Substitutions in a minibinder directed at a Halostagnicola BFN domain-containing protein

The target was a BFN domain-containing protein from Halostagnicola.

Target sequence: MNASIDAVRVAGTQQGPVPVLILAVEGEEDIVPIFIGFNEATSIARGLEAEDIGRPLTHDLLLDVMEELGGRVDRVVVNEIEERADGQGGTYIADIHVDTPRGETVIDARPSDSLALAARTNVPIEVTEAVFEDGRDDSEKFAELEDIRDVPGEL

Starting binder sequence: SMMVKFLKELLQAVEDGKMTAEEARITAYNSILKHSQPNVGIFLDLDDNPDLYESGDSEGIIKLFKEIIEKYQ

Structure prediction before any mutation:
Amino acid sequence: MNASIDAVRVAGTQQGPVPVLILAVEGEEDIVPIFIGFNEATSIARGLEAEDIGRPLTHDLLLDVMEELGGRVDRVVVNEIEERADGQGGTYIADIHVDTPRGETVIDARPSDSLALAARTNVPIEVTEAVFEDGRDDSEKFAELEDIRDVPGEL
Amino acid sequence: SMMVKFLKELLQAVEDGKMTAEEARITAYNSILKHSQPNVGIFLDLDDNPDLYESGDSEGIIKLFKEIIEKYQ
């Protein structure tokens, strides 16, 4: 299923602010929300805005090294939920599809890192039907959360 | 979803006397609040009830679990 980064929001919780990545899915009203880390949330938000900060961030450096070696990101897929070894639910896994001089390769990654690369390269983002059916939620529930760019001192 | 299945298992453990309602709530809360975790909406519903947890209202916690399970089932 084709998807896009709708927003990077912050949920106020009893444990403090927690970043939430919102994936919009093409042709669907429901979204897929994912808990991510603050560093990854900041990186995604900056990648979406093409912000120039003078020195490359880790994700910018990763792309620079990849491109110097002749690789290119082709697409990113949030492709499955892996059951946790402790039996306490699941976690999302993503695949980075990369074209290299020796052919295509697939790199397992966190959704947050994969989407940070997609935000910078504007490559297609996909979610599998299994991920959408497990992770889908009401967009209205998340529409009121503050955007990470509007939270003082977080960037 | 895998999280709804897990919540049903926690609720059953509470009803069987194997776990307290507060232990089940803490377990569910901590299992979701991790990186790359699905079911953010379930977490927010659990988080939005601090008075239940501070007072140790076991019947209130059990009711909340049943409501979340029904909503996301």
């Amino acid at each position: 299923m084709n998807a896009s980064i709708d927003a990077v929001r912050v949920a106020g919780t009893q444990q403090g602010p927690v970043p939430v990545l919102i994936l919009a899915v093409e042709g669907e009203e429901d979204i897929v929300p994912i808990f991510i880390g603050f560093n990854e949330a900041t990186s995604i938000a900056r990648g979406l805005e093409a912000e120039d900060i003078g020195r490359p961030l880790t994700h910018d450096l990763l792309l620079d090294v990849m491109e110097e070696l002749g690789g290119r990101v082709d697409r990113v897929v949030v492709n499955e939920i892996e059951e946790r070894a402790d039996g306490q639910g699941g976690t999302y896994i993503a695949d980075i599809h990369v074209d290299t001089p020796r052919g295509e390769t697939v790199i397992d990654a966190r959704p947050s890192d994969s989407l940070a690369l997609a935000a910078r390269t504007n490559v297609p983002i996909e979610v599998t039907e299994a991920v959408f059916e497990d992770g889908r939620d009401d967009s209205e529930k998340f529409a009121e959360l503050e955007d990470i760019r509007d939270v003082p001192g977080e960037l | 979803s895998m999280m709804v299945k897990f919540l049903k298992e926690l609720l059953q453990a509470v009803e069987d006397g194997k776990m307290t309602a507060e232990e089940a709530r803490i377990t569910a809360y901590n299992s979701i609040l991790k990186h790359s975790q699905p079911n953010v909406g379930i977490f927010l519903d659990l988080d939005d009830n601090p008075d239940l947890y501070e007072s140790g209202d076991s019947e209130g916690i059990i009711k909340l679990f049943k409501e979340i399970i029904e909503k996301y089932q």

Every structure and outcome described here reflects a computed view of the interface, and none was measured in a laboratory.

1. With F6L in its first helix, the binder was predicted to match the starting design. F6 had rested against target Q88, whereas L6 made no steady contact, which suggested that this packing was dispensable. The starting design remained the parent, the best design so far and the basis for the next step.

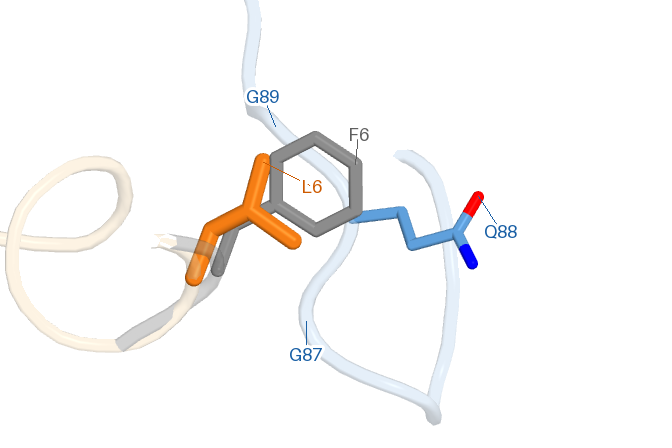
Binder F6L beside target G87, Q88 and G89, with the old side chain in gray, the new one in orange and target residues in blue. These views use one predicted model apiece and draw its polar contacts as dashes; only those that persist from model to model count as bonds in the text.

2. Modelling estimated that Y29F and L44A together greatly diminished binding. In the parent, Y29 in the second helix lay against target Q15, and L44 in the third against target F142. The variant could not be placed with confidence. Loss of the tyrosine hydroxyl or of the leucine's nonpolar bulk could have been responsible, and neither substitution was kept.

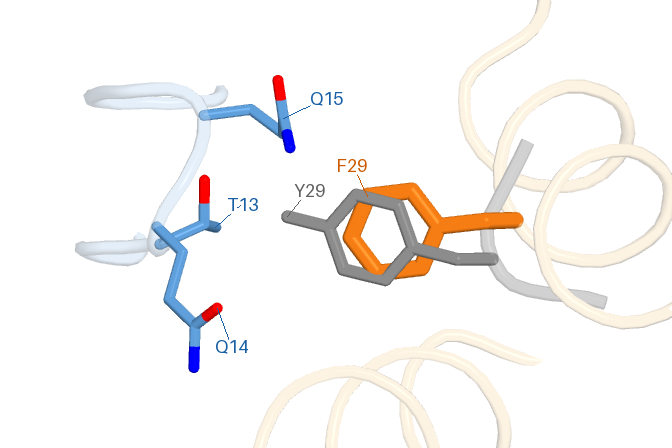
Binder Y29F with target T13, Q14 and Q15.

3. For F6Y with P50W, the predicted binding outlook was positive. Y6 retained the contact with target Q88 and also reached G87. In the third helix, P50 had only grazed target Q14, whereas the broad ring of W50 packed against it. Either added contact might have helped, and the double variant became the parent.

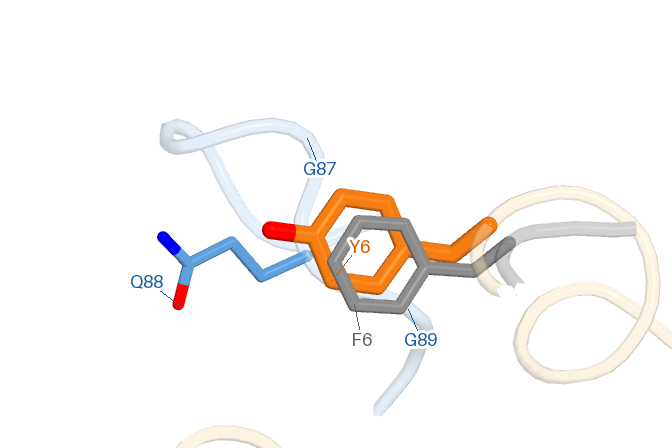
Binder F6Y with target G87, Q88 and G89.

4. Y6E weakened predicted binding and was discarded. The glutamate lost the tyrosine's contacts with target G87 and Q88, and the binder shifted. Since losing contact here had been harmless in step 1, the likelier cause was the negative charge, introduced near a stretch of the target that includes the acidic E83 and D86.

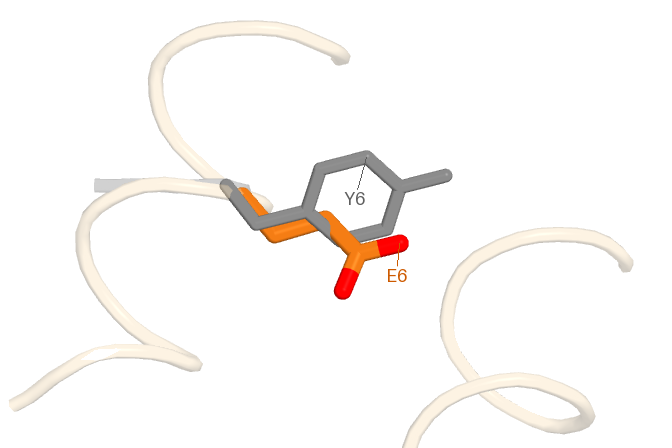
Binder Y6E, with the old binder laid onto the new pose and no target residue near enough to be drawn.

5. With P38H and G41S in place, the modelled binder fell far short of the parent, which was retained. H38, in the binder's short strand, kept the proline's contacts with target G90 and Y92 but lost T91. The backbone hydrogen bond from G41 to target K141 gave way to a bond from S41 to target D137, and binder L33 left target V18. The loss could not be assigned to either substitution alone.

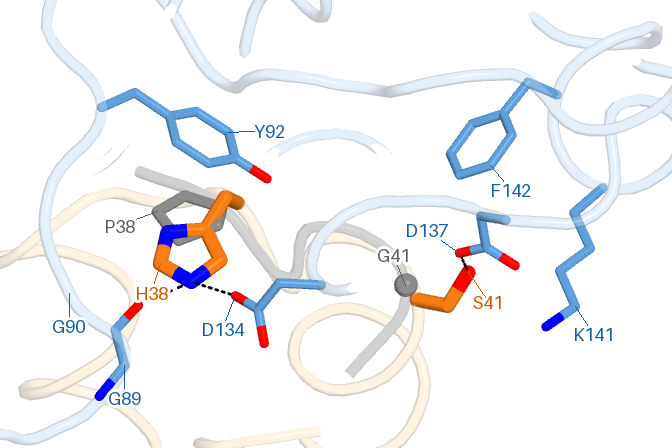
Binder P38H and G41S among target residues including G90, Y92, D137 and K141.

6. Y6L was estimated to leave binding essentially unchanged, so Y6 stayed. Leucine still touched target Q88, though no longer G87. Having now matched both phenylalanine and tyrosine, it indicated that this position needed no aromatic ring. It also pointed indirectly to W50 as the source of the gain in step 3, although P50W was never tested alone.

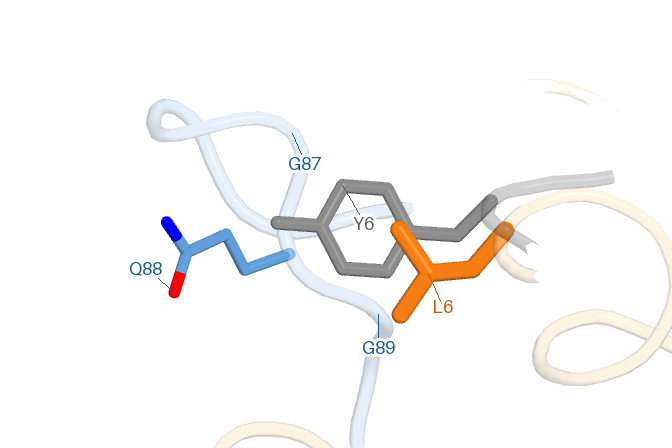
Binder Y6L with target G87, Q88 and G89.

7. The computed outlook for D45S was neutral, and the parent stood. Serine gave up the salt bridge to target K141 and found no steady partner, while binder L44 gained a contact with target A11. The salt bridge seemed to contribute little, as is common when water competes for both charges.

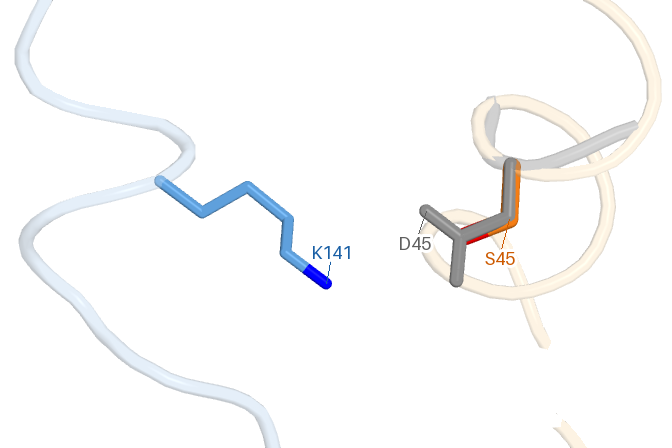
Binder D45S beside target K141.

8. P38V improved predicted binding and was carried forward. Proline had lain against target G90, T91 and Y92, whereas valine packed against target F35 and formed a main-chain hydrogen bond with it. Binder Q37 gained a similar bond with target Y92, although binder H35 lost its contacts with target I36 and G37. Valine has the backbone NH that proline lacks, and its branched side chain favors an extended conformation, so it plausibly helped the binder's strand pair with the target's.

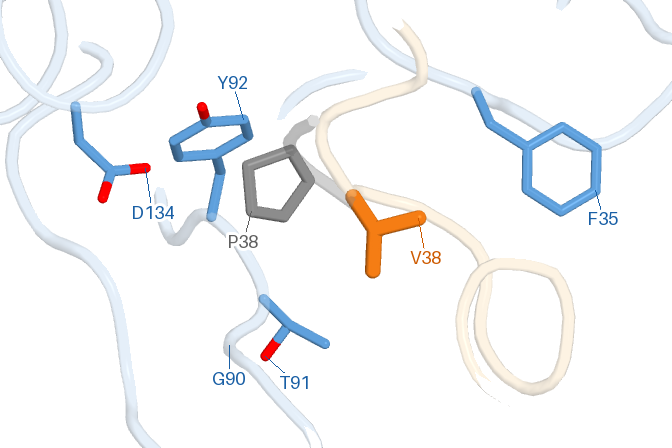
Binder P38V with target F35, G90, T91, Y92 and D134.

9. Carrying N39D, the binder appeared to equal the parent in predicted binding, and the substitution was not adopted. N39 had hydrogen bonded to target Y92 and the backbone of G135, while D39 only brushed target F35, G89 and G90. The pose shifted, costing binder M2 several contacts as binder M3, S31 and H35 engaged target Q88. These gains may have offset the losses.

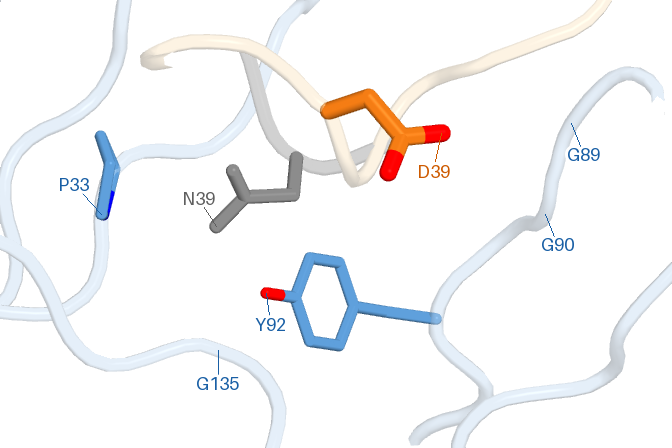
Binder N39D with target P33, G89, G90, Y92 and G135.

10. Modelling indicated that V38F diminished binding, so valine was retained. Phenylalanine preserved both the main-chain bond and the packing with target F35. However, binder L33 lost contact with target V18, and binder N39 lost its hydrogen bond to target Y92. The larger ring was perhaps accommodated at its neighbors' expense.

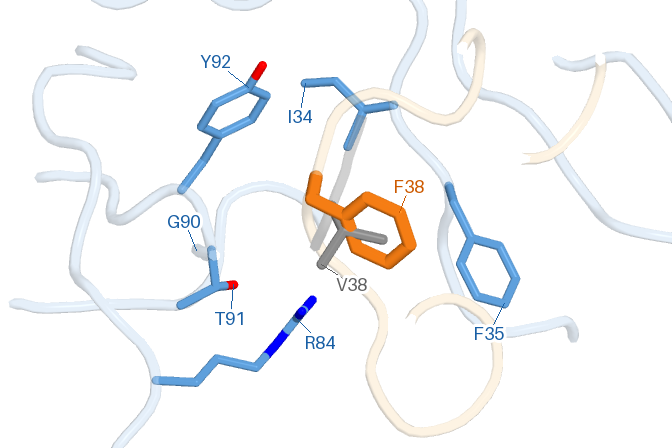
Binder V38F among target residues including I34, F35, T91 and Y92.

11. For K5N with G41W, the predicted outlook was strongly negative, and both were dropped. K5 had formed a salt bridge with target E83, and the G41 backbone had bonded to target K141; the variant had no reliable bound arrangement. A tryptophan might not fit where glycine approached the target so closely, but its effect was not separated from removal of the lysine.

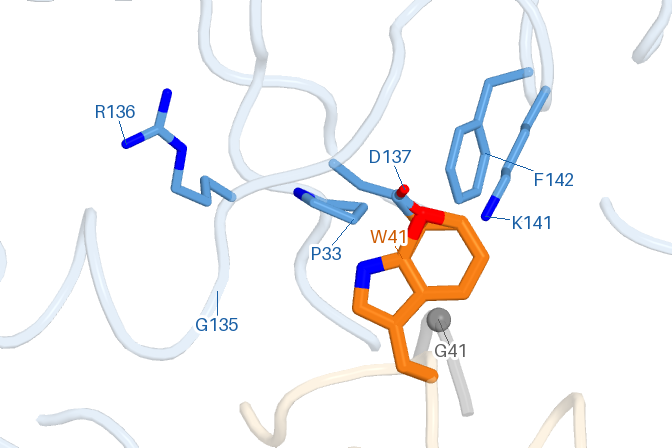
Binder G41W among target residues including P33, D137, K141 and F142.

12. V38T weakened binding in the prediction and was set aside. Threonine lay against target T91 and Y92, without the valine's main-chain bond or packing to target F35. The two side chains have nearly the same shape, so branching alone seemed insufficient. Exchanging a methyl for a hydroxyl probably made a poorer partner for the target's aromatic ring.

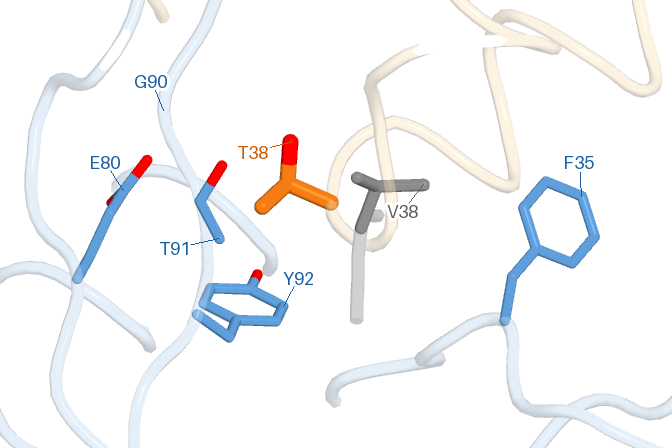
Binder V38T with target F35, E80, G90, T91 and Y92.

13. With Q37L and V40T in place, the binder was predicted to underperform the parent by a wide margin. Q37 had paired its backbone with target F35 and Y92, packed against R110 and P111, and hydrogen bonded to S112; L37 engaged only target F35. T40 lost the valine's contact with target V20 and its main-chain bond to P33, and binder V38 came away from target F35. Removing a polar group at one site or adding one at a nonpolar site could each have been costly, and neither change was kept.

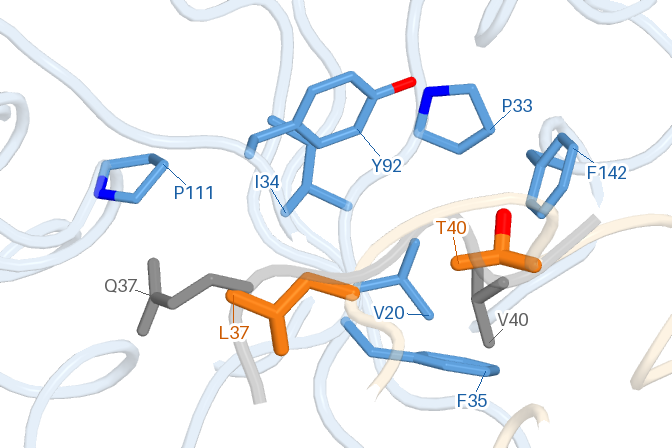
Binder Q37L and V40T among target residues including V20, P33, F35, Y92 and P111.

14. V38D was estimated to diminish binding sharply and was rejected. Aspartate left target F35 for Y92 and sat close to the like charge of target D134, while binder L33 lost both target V18 and F35. Repulsion, added to the loss of nonpolar packing, could explain why it fared worse than threonine.

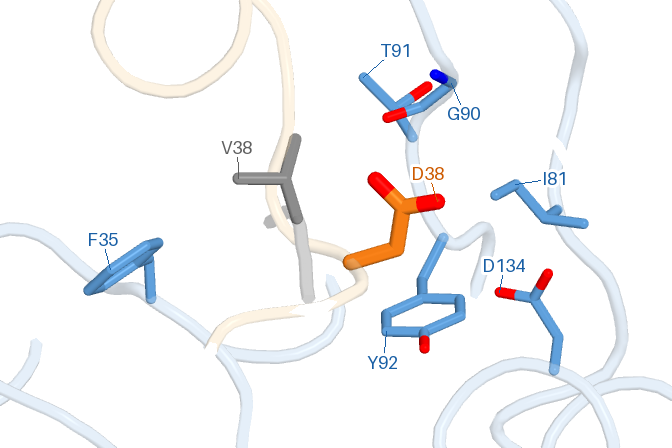
Binder V38D among target residues including F35, Y92 and D134.

15. The computed outlook for Q37L alone was strongly negative, and glutamine stayed. Leucine merely skimmed target Y92, with none of the former bonds to target F35, Y92 or S112. This substitution was therefore sufficient for a large loss like that in step 13, leaving the effect of V40T unknown. The glutamine amide probably anchored the strand through hydrogen bonds that a hydrocarbon side chain cannot form.

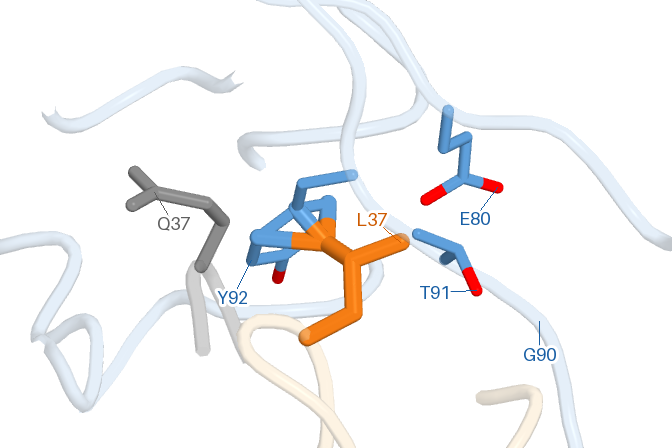
Binder Q37L with target E80, G90, T91 and Y92, the old binder being laid onto the new pose.

16. S31D improved modelled binding and entered the parent. At this position in the second helix, serine had scarcely reached target Q88. Aspartate packed against that residue and hydrogen bonded to it, while its backbone bonded to target R84. Binder Y29 also gained hydrogen bonds with target Q14 and Q15. The longer side chain, a good hydrogen bond acceptor, may have settled the helix between the two target loops.

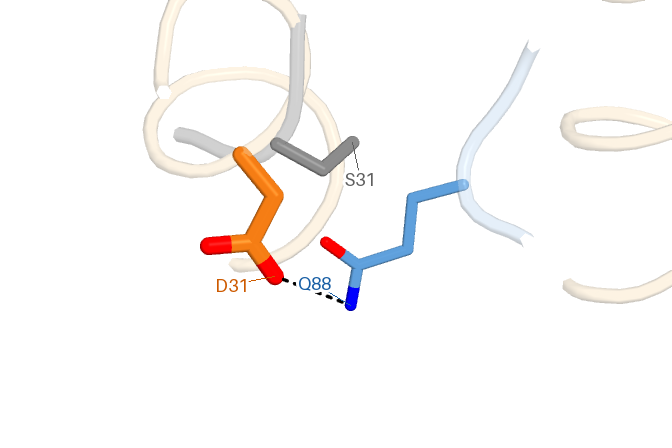
Binder S31D beside target Q88.

17. With L33F in the loop after its second helix, the binder was predicted to bind far more weakly than the parent, and leucine was retained. L33 had packed against target V18 and F35, whereas F33 kept V18 but exchanged F35 for Q15. The backbone bonds from binder Y29 to target Q15 and from binder D31 to target R84 also disappeared. The site seemed to require a particular shape as well as a nonpolar side chain.

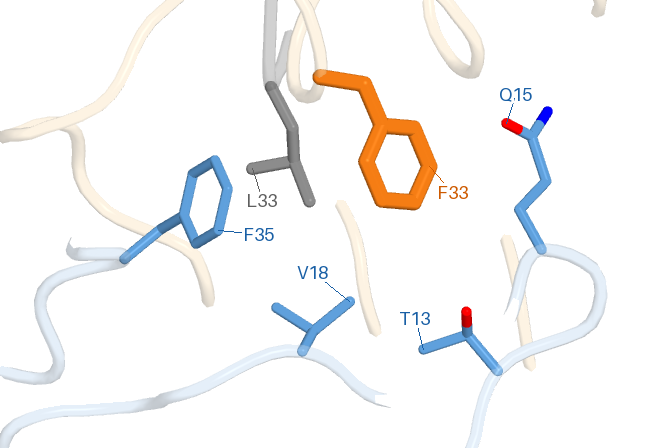
Binder L33F with target T13, Q15, V18 and F35.

The best design overall came from step 16 and carried F6Y, S31D, P38V and P50W. It was predicted to bind far better than the starting design, with a confidently modelled interface.

Final binder sequence: SMMVKYLKELLQAVEDGKMTAEEARITAYNDILKHSQVNVGIFLDLDDNWDLYESGDSEGIIKLFKEIIEKYQ

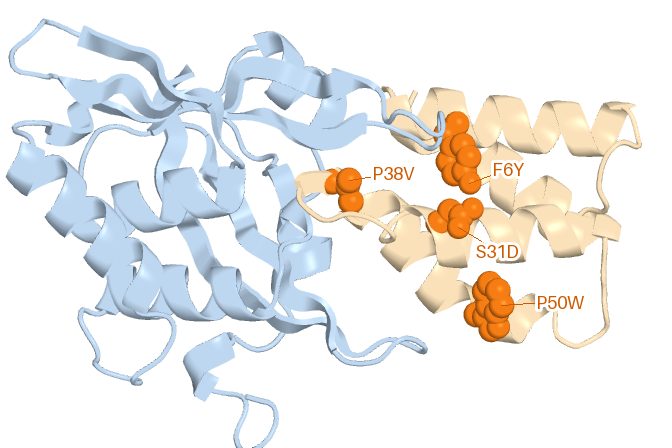
The final complex, with the target in pale blue, the binder in pale orange and the side chains that differ from the start as orange spheres.

The predictions favored a binder whose short strand paired with target F35 and Y92. This called for glutamine at binder position 37, bonding to target S112, and a compact, nonpolar valine at 38. On either side, binder L33 and V40 covered a nonpolar surface formed by target V18, V20, F35 and F142. Further out, aspartate was favored at binder position 31, facing target Q88, and tryptophan at 50 probably helped against target Q14. Binder position 6 accepted aromatic residues or leucine, and N39D and D45S were tolerated.

The predictions disfavored leucine at binder position 37, proline or a bulky, polar or acidic replacement at 38, phenylalanine at 33 and glutamate at 6. They also suggested caution in replacing binder K5, Y29, V40, G41 and L44, although each was changed only as part of a pair.